# Designing a minibinder for a bacterial desulfoferrodoxin domain

The target is a bacterial desulfoferrodoxin ferrous iron-binding domain-containing protein.

Target sequence: MDLFEGINRPVDPNNKTDLEKKHYPTIEVPASVKAWEPFDVRITVGKELTHPNEGAHFLQWVELYYNDVLISRVELTPAIYEMPVTMRVKLGKSCTLKALVRCNLHGIWEGTTELTVE

Starting binder: GEEAERARRVAERRVEEFLSVVKLQKNYISLGDSKEEKKKRLEEFKEYAAKQVGKVGEELVKEGEEELQEVVNQ

Backbone model:
Amino acid sequence: MDLFEGINRPVDPNNKTDLEKKHYPTIEVPASVKAWEPFDVRITVGKELTHPNEGAHFLQWVELYYNDVLISRVELTPAIYEMPVTMRVKLGKSCTLKALVRCNLHGIWEGTTELTVE
Amino acid sequence: GEEAERARRVAERRVEEFLSVVKLQKNYISLGDSKEEKKKRLEEFKEYAAKQVGKVGEELVKEGEEELQEVVNQ
């Protein structure tokens, strides 16, 4: 399986491999938010098992999506960046939020969370 | 055919991925506090680049290394 041919996800979320733990982006948002009121989206890659952050092995960027539309992307300079990546947004409807992250050695990884908008 | 087209898309994506890493490495290397630190950071890139030779070819890897060497020399 070529980790660069598609978007990677844990095979079994309840029993992740070390590779999956290092790359899975965890999205943290408030339990609920009011429509169109700003809130923070915190994205931590490697929350369960820390991902390397070195010149030879690092995360390149994190993207946040709403309804398959890119909202924001943060480019990451090797060794200099640190987790979490925080993006401040406002949204009108409940949704599934999706984060993508790219590792220079292990491809693109996806995590999701449910957002409740009142 | 479809297999050949898929192989070309994979090859093109690998080149794009390598070049995107070079771009980020320019930032990292340029932030080095001394020429010695910049050289160390270039060696880190070479560790990554060595793993990419089979995917993108020696010539592209050499070009990336030369581009980053110029950042060290600034």

Every structure and every effect on binding here is computed rather than measured.

## Helix 1 and its helix 2 neighbour

Our first trial changes the binder's Ser20 to Asn. The serine, on helix 1, hydrogen-bonds to the target's Gln60. The variant is predicted to bind far more tightly and becomes our reference, the design we build on and compare against. Asparagine bonds to both Gln60 and Glu75, while the binder's Glu17 gains hydrogen bonds to Gln60 and Trp61. The longer amide seems to complete a polar network.

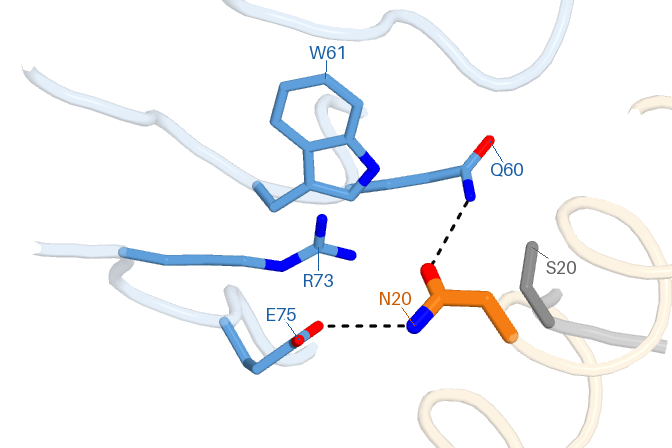
Ser20 to Asn near target Gln60, Trp61, Arg73 and Glu75, with the old side chain gray, the new one orange and target residues blue. Only one of the repeated predictions is pictured each time, with dashes for its possible hydrogen bonds; a bond that most other predictions lack is treated as absent in the text.

Next come two substitutions, Gln25 to Ser and Gln52 to Met. Gln25 hydrogen-bonds to the backbone of target Gly55, while Gln52, on helix 2, grazes target Asn104 and Leu105. The pair comes out ahead in the prediction and joins the reference. Serine makes no lasting contact, and methionine brushes target Phe4 and Asn104. A greasy side chain may suit Phe4, but we cannot divide the credit.

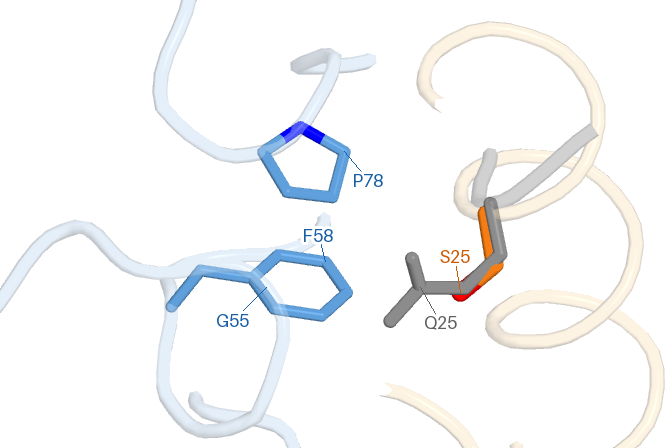
Gln25 to Ser, with target Gly55, Phe58 and Pro78.

## The early turns of helix 1

Now take the binder's Glu5 to Ala, at a position with no steady hold on the target. The prediction is essentially unchanged, so the reference stays. Alanine makes no contact either, which probably explains the indifference.

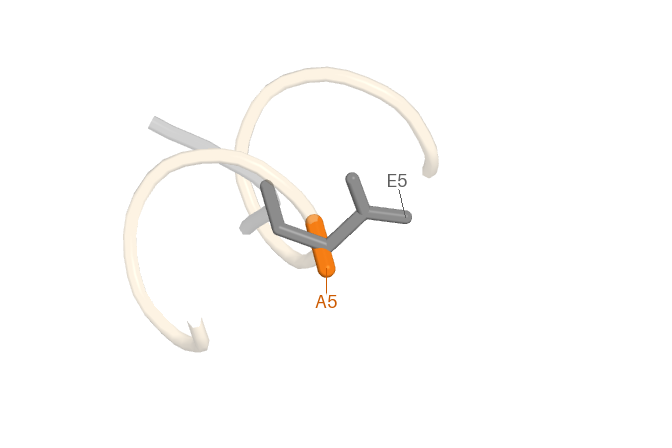
Glu5 to Ala, with no target residue close enough to draw.

Arg13 lightly touches the target's Trp61 and Ile108, and we try Arg13 to Leu. This design is predicted to bind more weakly. Leucine loses those touches, and the binder's Glu17 stops packing against Trp61. That indirect loss may be what matters.

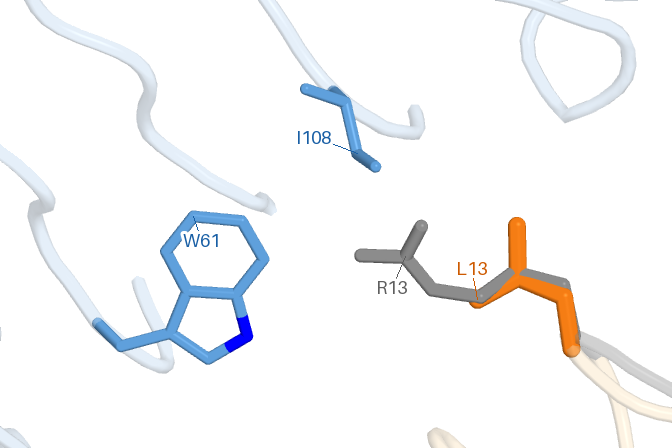
Arg13 to Leu, with target Trp61 and Ile108.

Next door, Arg14 to Asn replaces a residue that forms a salt bridge with target Asp2. The variant comes out ahead in the prediction and becomes the reference. Asparagine only skims target Phe4 and Arg102, so the contacts hardly explain the gain. Perhaps a neutral polar group sits more comfortably than a positive charge beside Arg102.

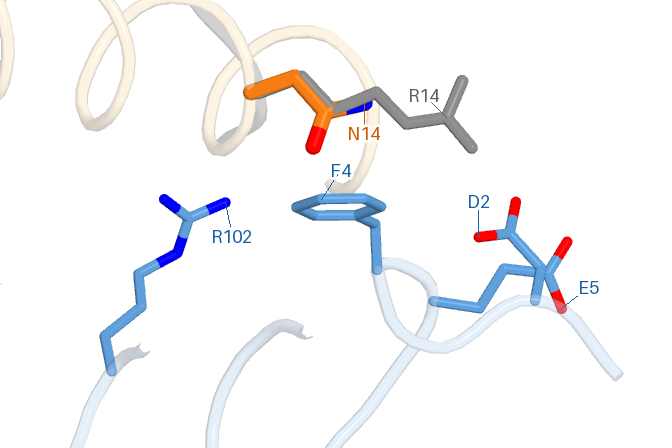
Arg14 to Asn, with target Asp2, Phe4, Glu5 and Arg102.

## The target's loops and the Gln60 strand

The next trial pairs Lys23 to Arg with Tyr28 to Thr, both on helix 1. Lys23 grazes target Glu75, and Tyr28 lies against the target's loop residues Gly55, Pro78 and Ala79. Together they come out behind in the prediction. Arginine finds no steady partner, and threonine trades the ring's packing for a hydrogen bond to Pro78's backbone. The binder's Leu24 also shifts from Leu76 to Pro78. Losing the ring is a plausible cause, though neither substitution is tested alone.

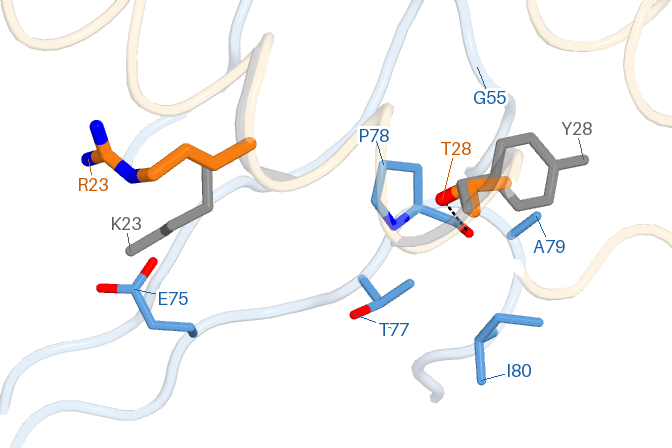
Tyr28 to Thr and Lys23 to Arg, with target Gly55, Glu75, Pro78 and Ala79.

What about Asn14 to Gln, lengthening the amide that skims target Phe4 and Arg102? The two designs come out level in the prediction, and we keep asparagine. Glutamine packs against Phe4 and hydrogen-bonds to Arg102. Either amide appears to fit, and added contacts need not bring an advantage.

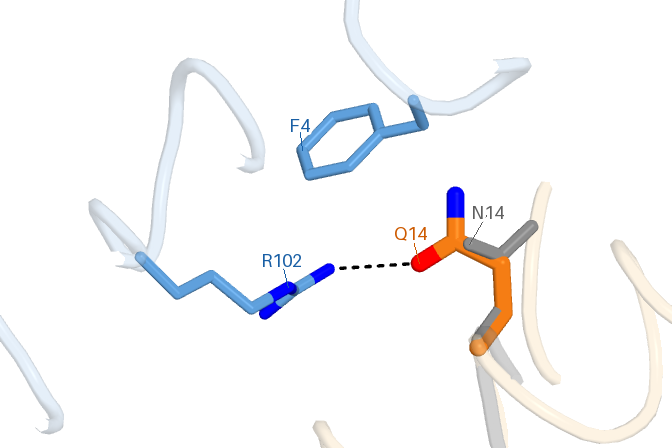
Asn14 to Gln, with target Phe4 and Arg102.

On helix 2, the binder's Lys55 makes a salt bridge with target Asp2 and rests against Phe4. With Lys55 to Phe, predicted binding is about the same, and the reference stands. The ring keeps the Phe4 contact without the salt bridge, suggesting that the charge pair is dispensable.

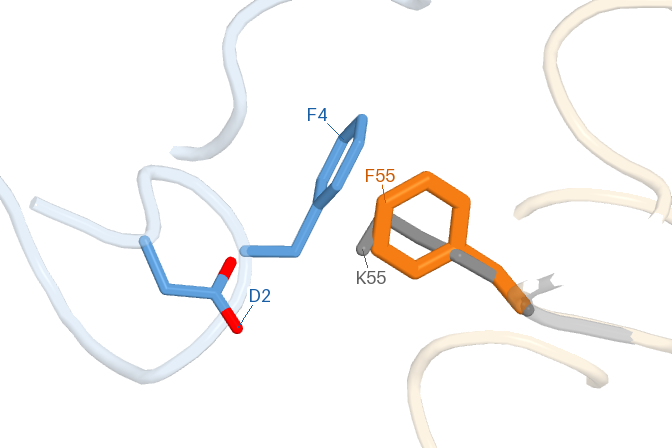
Lys55 to Phe, with target Asp2 and Phe4.

Back on helix 1, Asn20 to Tyr replaces the amide that bonds to target Gln60 and Glu75. This variant is predicted to bind far more weakly. Tyrosine packs against Gln60, Trp61 and Glu75, but hydrogen-bonds only to Glu75. The binder's Glu17 gains a salt bridge with target Arg102, yet loses its hold on Trp61 and its backbone bond to Gln60. The bulky ring probably disrupts the network.

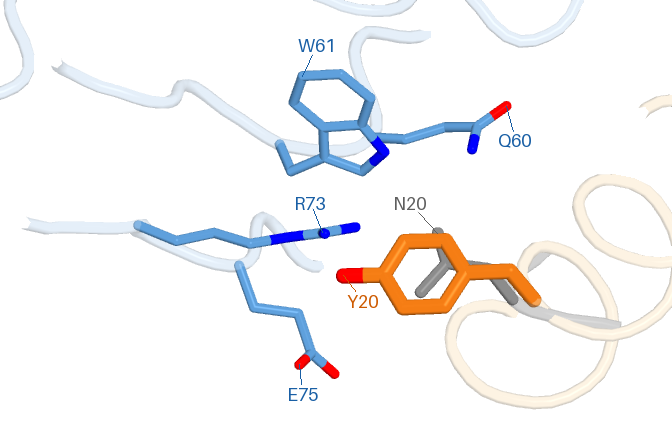
Asn20 to Tyr, with target Gln60, Trp61, Arg73 and Glu75.

Tyr48, on helix 2, rests against the target's Ala56, Asn104 and Leu105. Changing Tyr48 to Leu puts the design behind in the prediction. Of those partners, leucine keeps only Ala56, although the binder's Lys51 picks up Leu105. Leucine is probably too short to span both loops.

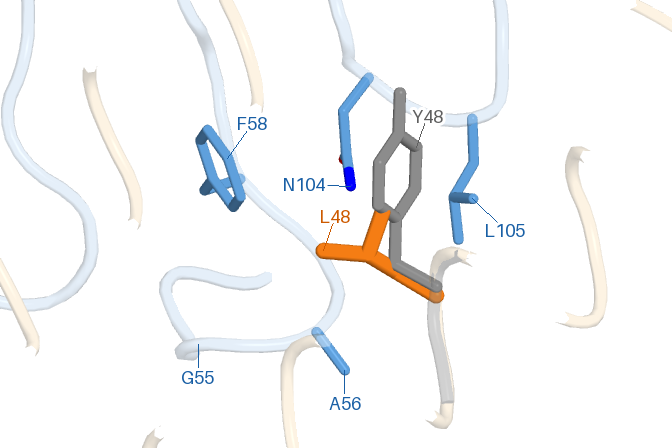
Tyr48 to Leu, with target Ala56, Asn104 and Leu105.

Now we combine Tyr28 to Asp with Met52 to Tyr. In the reference, Tyr28 covers target Gly55, Pro78 and Ala79, and Met52 sits against Phe4. The pair comes out far behind in the prediction. No reliable bound arrangement emerges, so we have no contacts to read. A charge on a nonpolar patch could be responsible, as could crowding near Phe4.

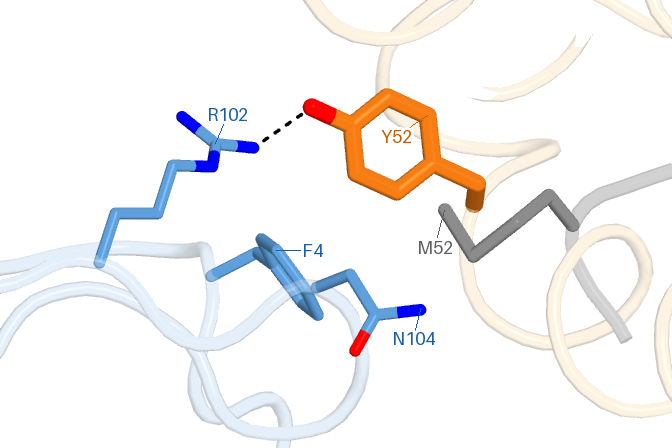
Met52 to Tyr, with target Phe4, Arg102 and Asn104.

## Around the target's Trp61 and Phe4

We return to the binder's Arg13, with its light touch on target Trp61 and Ile108, for Arg13 to Ile. Predicted binding hardly moves, and arginine stays. Like leucine, isoleucine makes no steady contact, but here Glu17 keeps its packing on Trp61. Arginine's own contacts therefore seem inessential, though why such similar replacements differ is unclear.

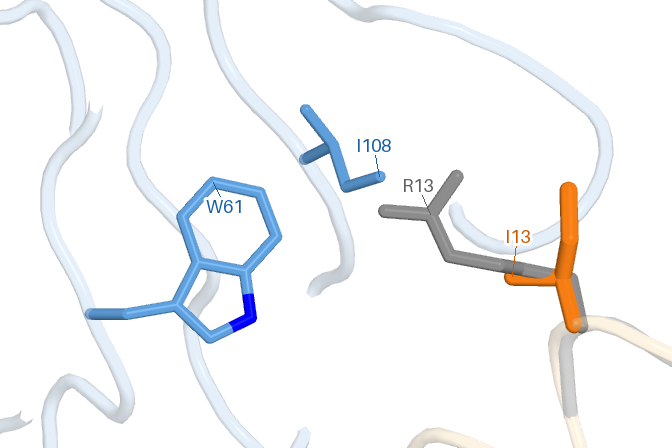
Arg13 to Ile, with target Trp61 and Ile108.

Lys55 to His again replaces the binder residue that meets target Asp2 and Phe4. The prediction is a tie, leaving the reference in place. Histidine, like phenylalanine, keeps only the Phe4 packing, which appears to be enough.

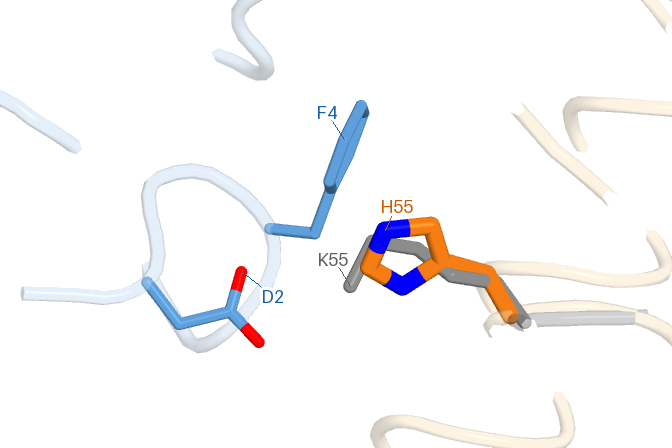
Lys55 to His, with target Asp2 and Phe4.

Asn14 to Ala trims the side chain that skims target Phe4 and Arg102. The result is predicted to bind far more weakly. Alanine packs against Phe4, but the binder's Val10 loses target Glu5, and Lys55 loses Asp2. Since that salt bridge looked dispensable, it is unlikely to be the whole explanation. An amide near Arg102 may help seat this region.

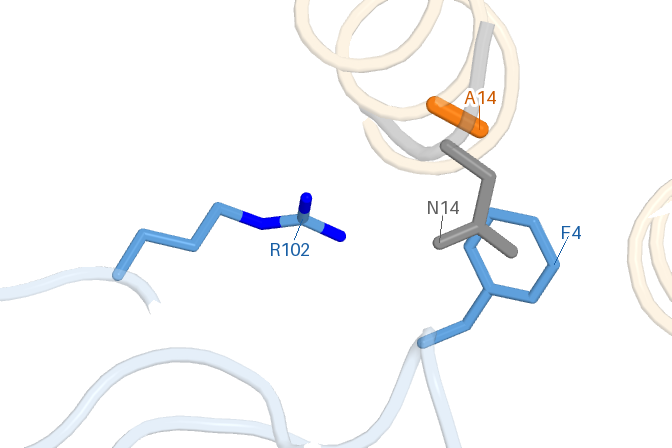
Asn14 to Ala, with target Phe4 and Arg102.

## Helix 1 from Glu75 to Ile80 of the target

Here Asn20 to Tyr is combined with Leu31 to Val. Asn20 bonds to target Gln60 and Glu75, and Leu31 leans on Ile80. The combination comes out far behind in the prediction. Tyrosine hydrogen-bonds to Arg73 and Glu75, the binder's Glu17 again loses Trp61, and valine scarcely reaches Ile80. Tyrosine alone carried a large penalty, so we learn little about valine.

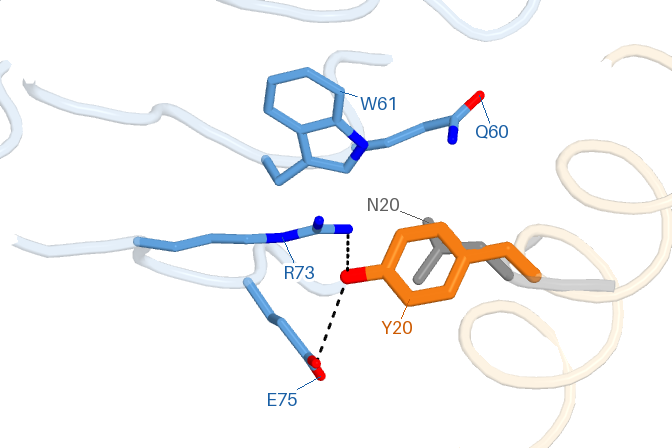
Asn20 to Tyr, with target Gln60, Trp61, Arg73 and Glu75.

Asn20 to His puts a different ring in place of the amide that links target Gln60 and Glu75. This variant is predicted to bind about as tightly, and asparagine stays. Histidine bonds to both partners and packs against them and Trp61. The binder's Glu17 loses its backbone bond to Gln60 but holds on to Trp61. A compact polar ring can apparently preserve most of the network.

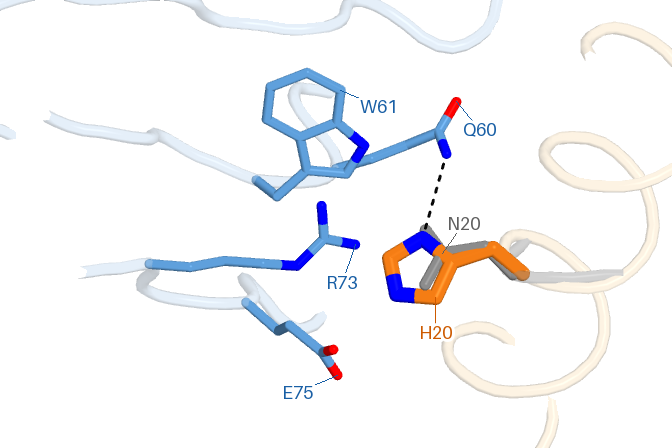
Asn20 to His, with target Gln60, Trp61, Arg73 and Glu75.

With Lys23 to Ile, we replace a side chain that grazes target Glu75. The prediction shows little difference, so the reference holds. Isoleucine has no steady contact, and the binder's Leu24 slips off target Leu76. Neither loss seems to matter much.

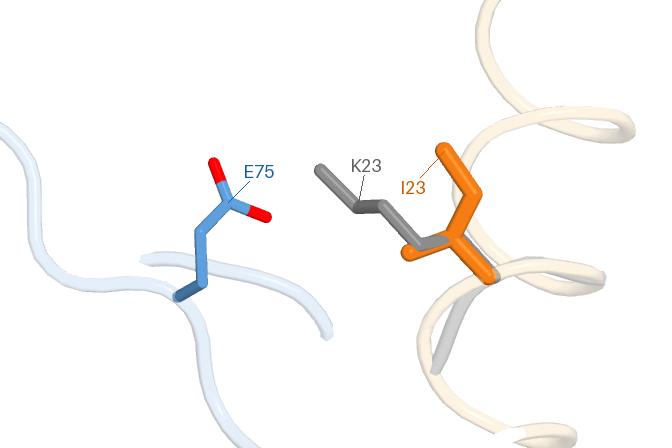
Lys23 to Ile, with target Glu75.

Tyr28 to Phe removes the hydroxyl from the ring covering target Gly55, Pro78 and Ala79. It comes out even in the prediction, and tyrosine is retained. Phenylalanine keeps those contacts and adds Ile80, suggesting that the ring does the work.

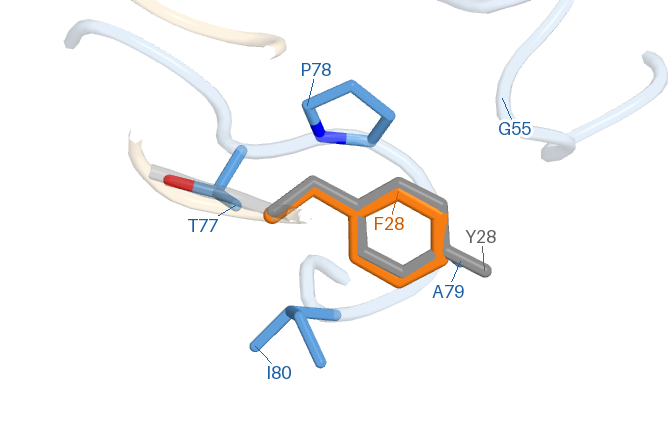
Tyr28 to Phe, with target Gly55, Pro78, Ala79 and Ile80.

## What this target wants

The best design carries Arg14 to Asn, Ser20 to Asn, Gln25 to Ser and Gln52 to Met. It is predicted to bind far more tightly than the starting binder, with a confidently modelled interface.

Final binder: GEEAERARRVAERNVEEFLNVVKLSKNYISLGDSKEEKKKRLEEFKEYAAKMVGKVGEELVKEGEEELQEVVNQ

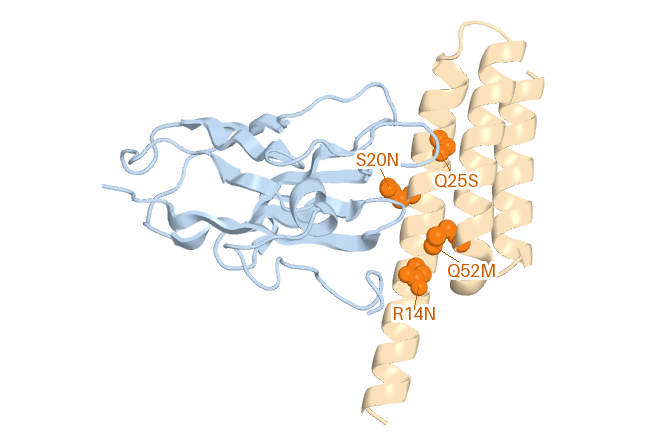
The whole final complex, with the target pale blue, the binder pale orange and side chains that differ from the start as orange spheres.

The predictions favor a polar centre with packing around it. Binder position 20 needs a compact side chain, Asn or His, that hydrogen-bonds to both Gln60 and Glu75 of the target while leaving the binder's Glu17 engaged with Trp61. At position 14, they favor a neutral amide, Asn or Gln, beside target Phe4 and Arg102.

Around that centre, they favor an aromatic ring at binder position 28 against target Pro78 and Ala79, and tyrosine at 48 reaching Asn104 and Leu105. The binder's Val21 and Leu24 cover target Phe58, though neither is varied here. Met52 and Lys55 meet target Phe4, and position 55 accepts Phe or His too.

The substitutions the predictions argue against are tyrosine at binder position 20, alanine at 14, leucine at 13 or 48 and, on the evidence of paired changes only, giving up the ring at 28.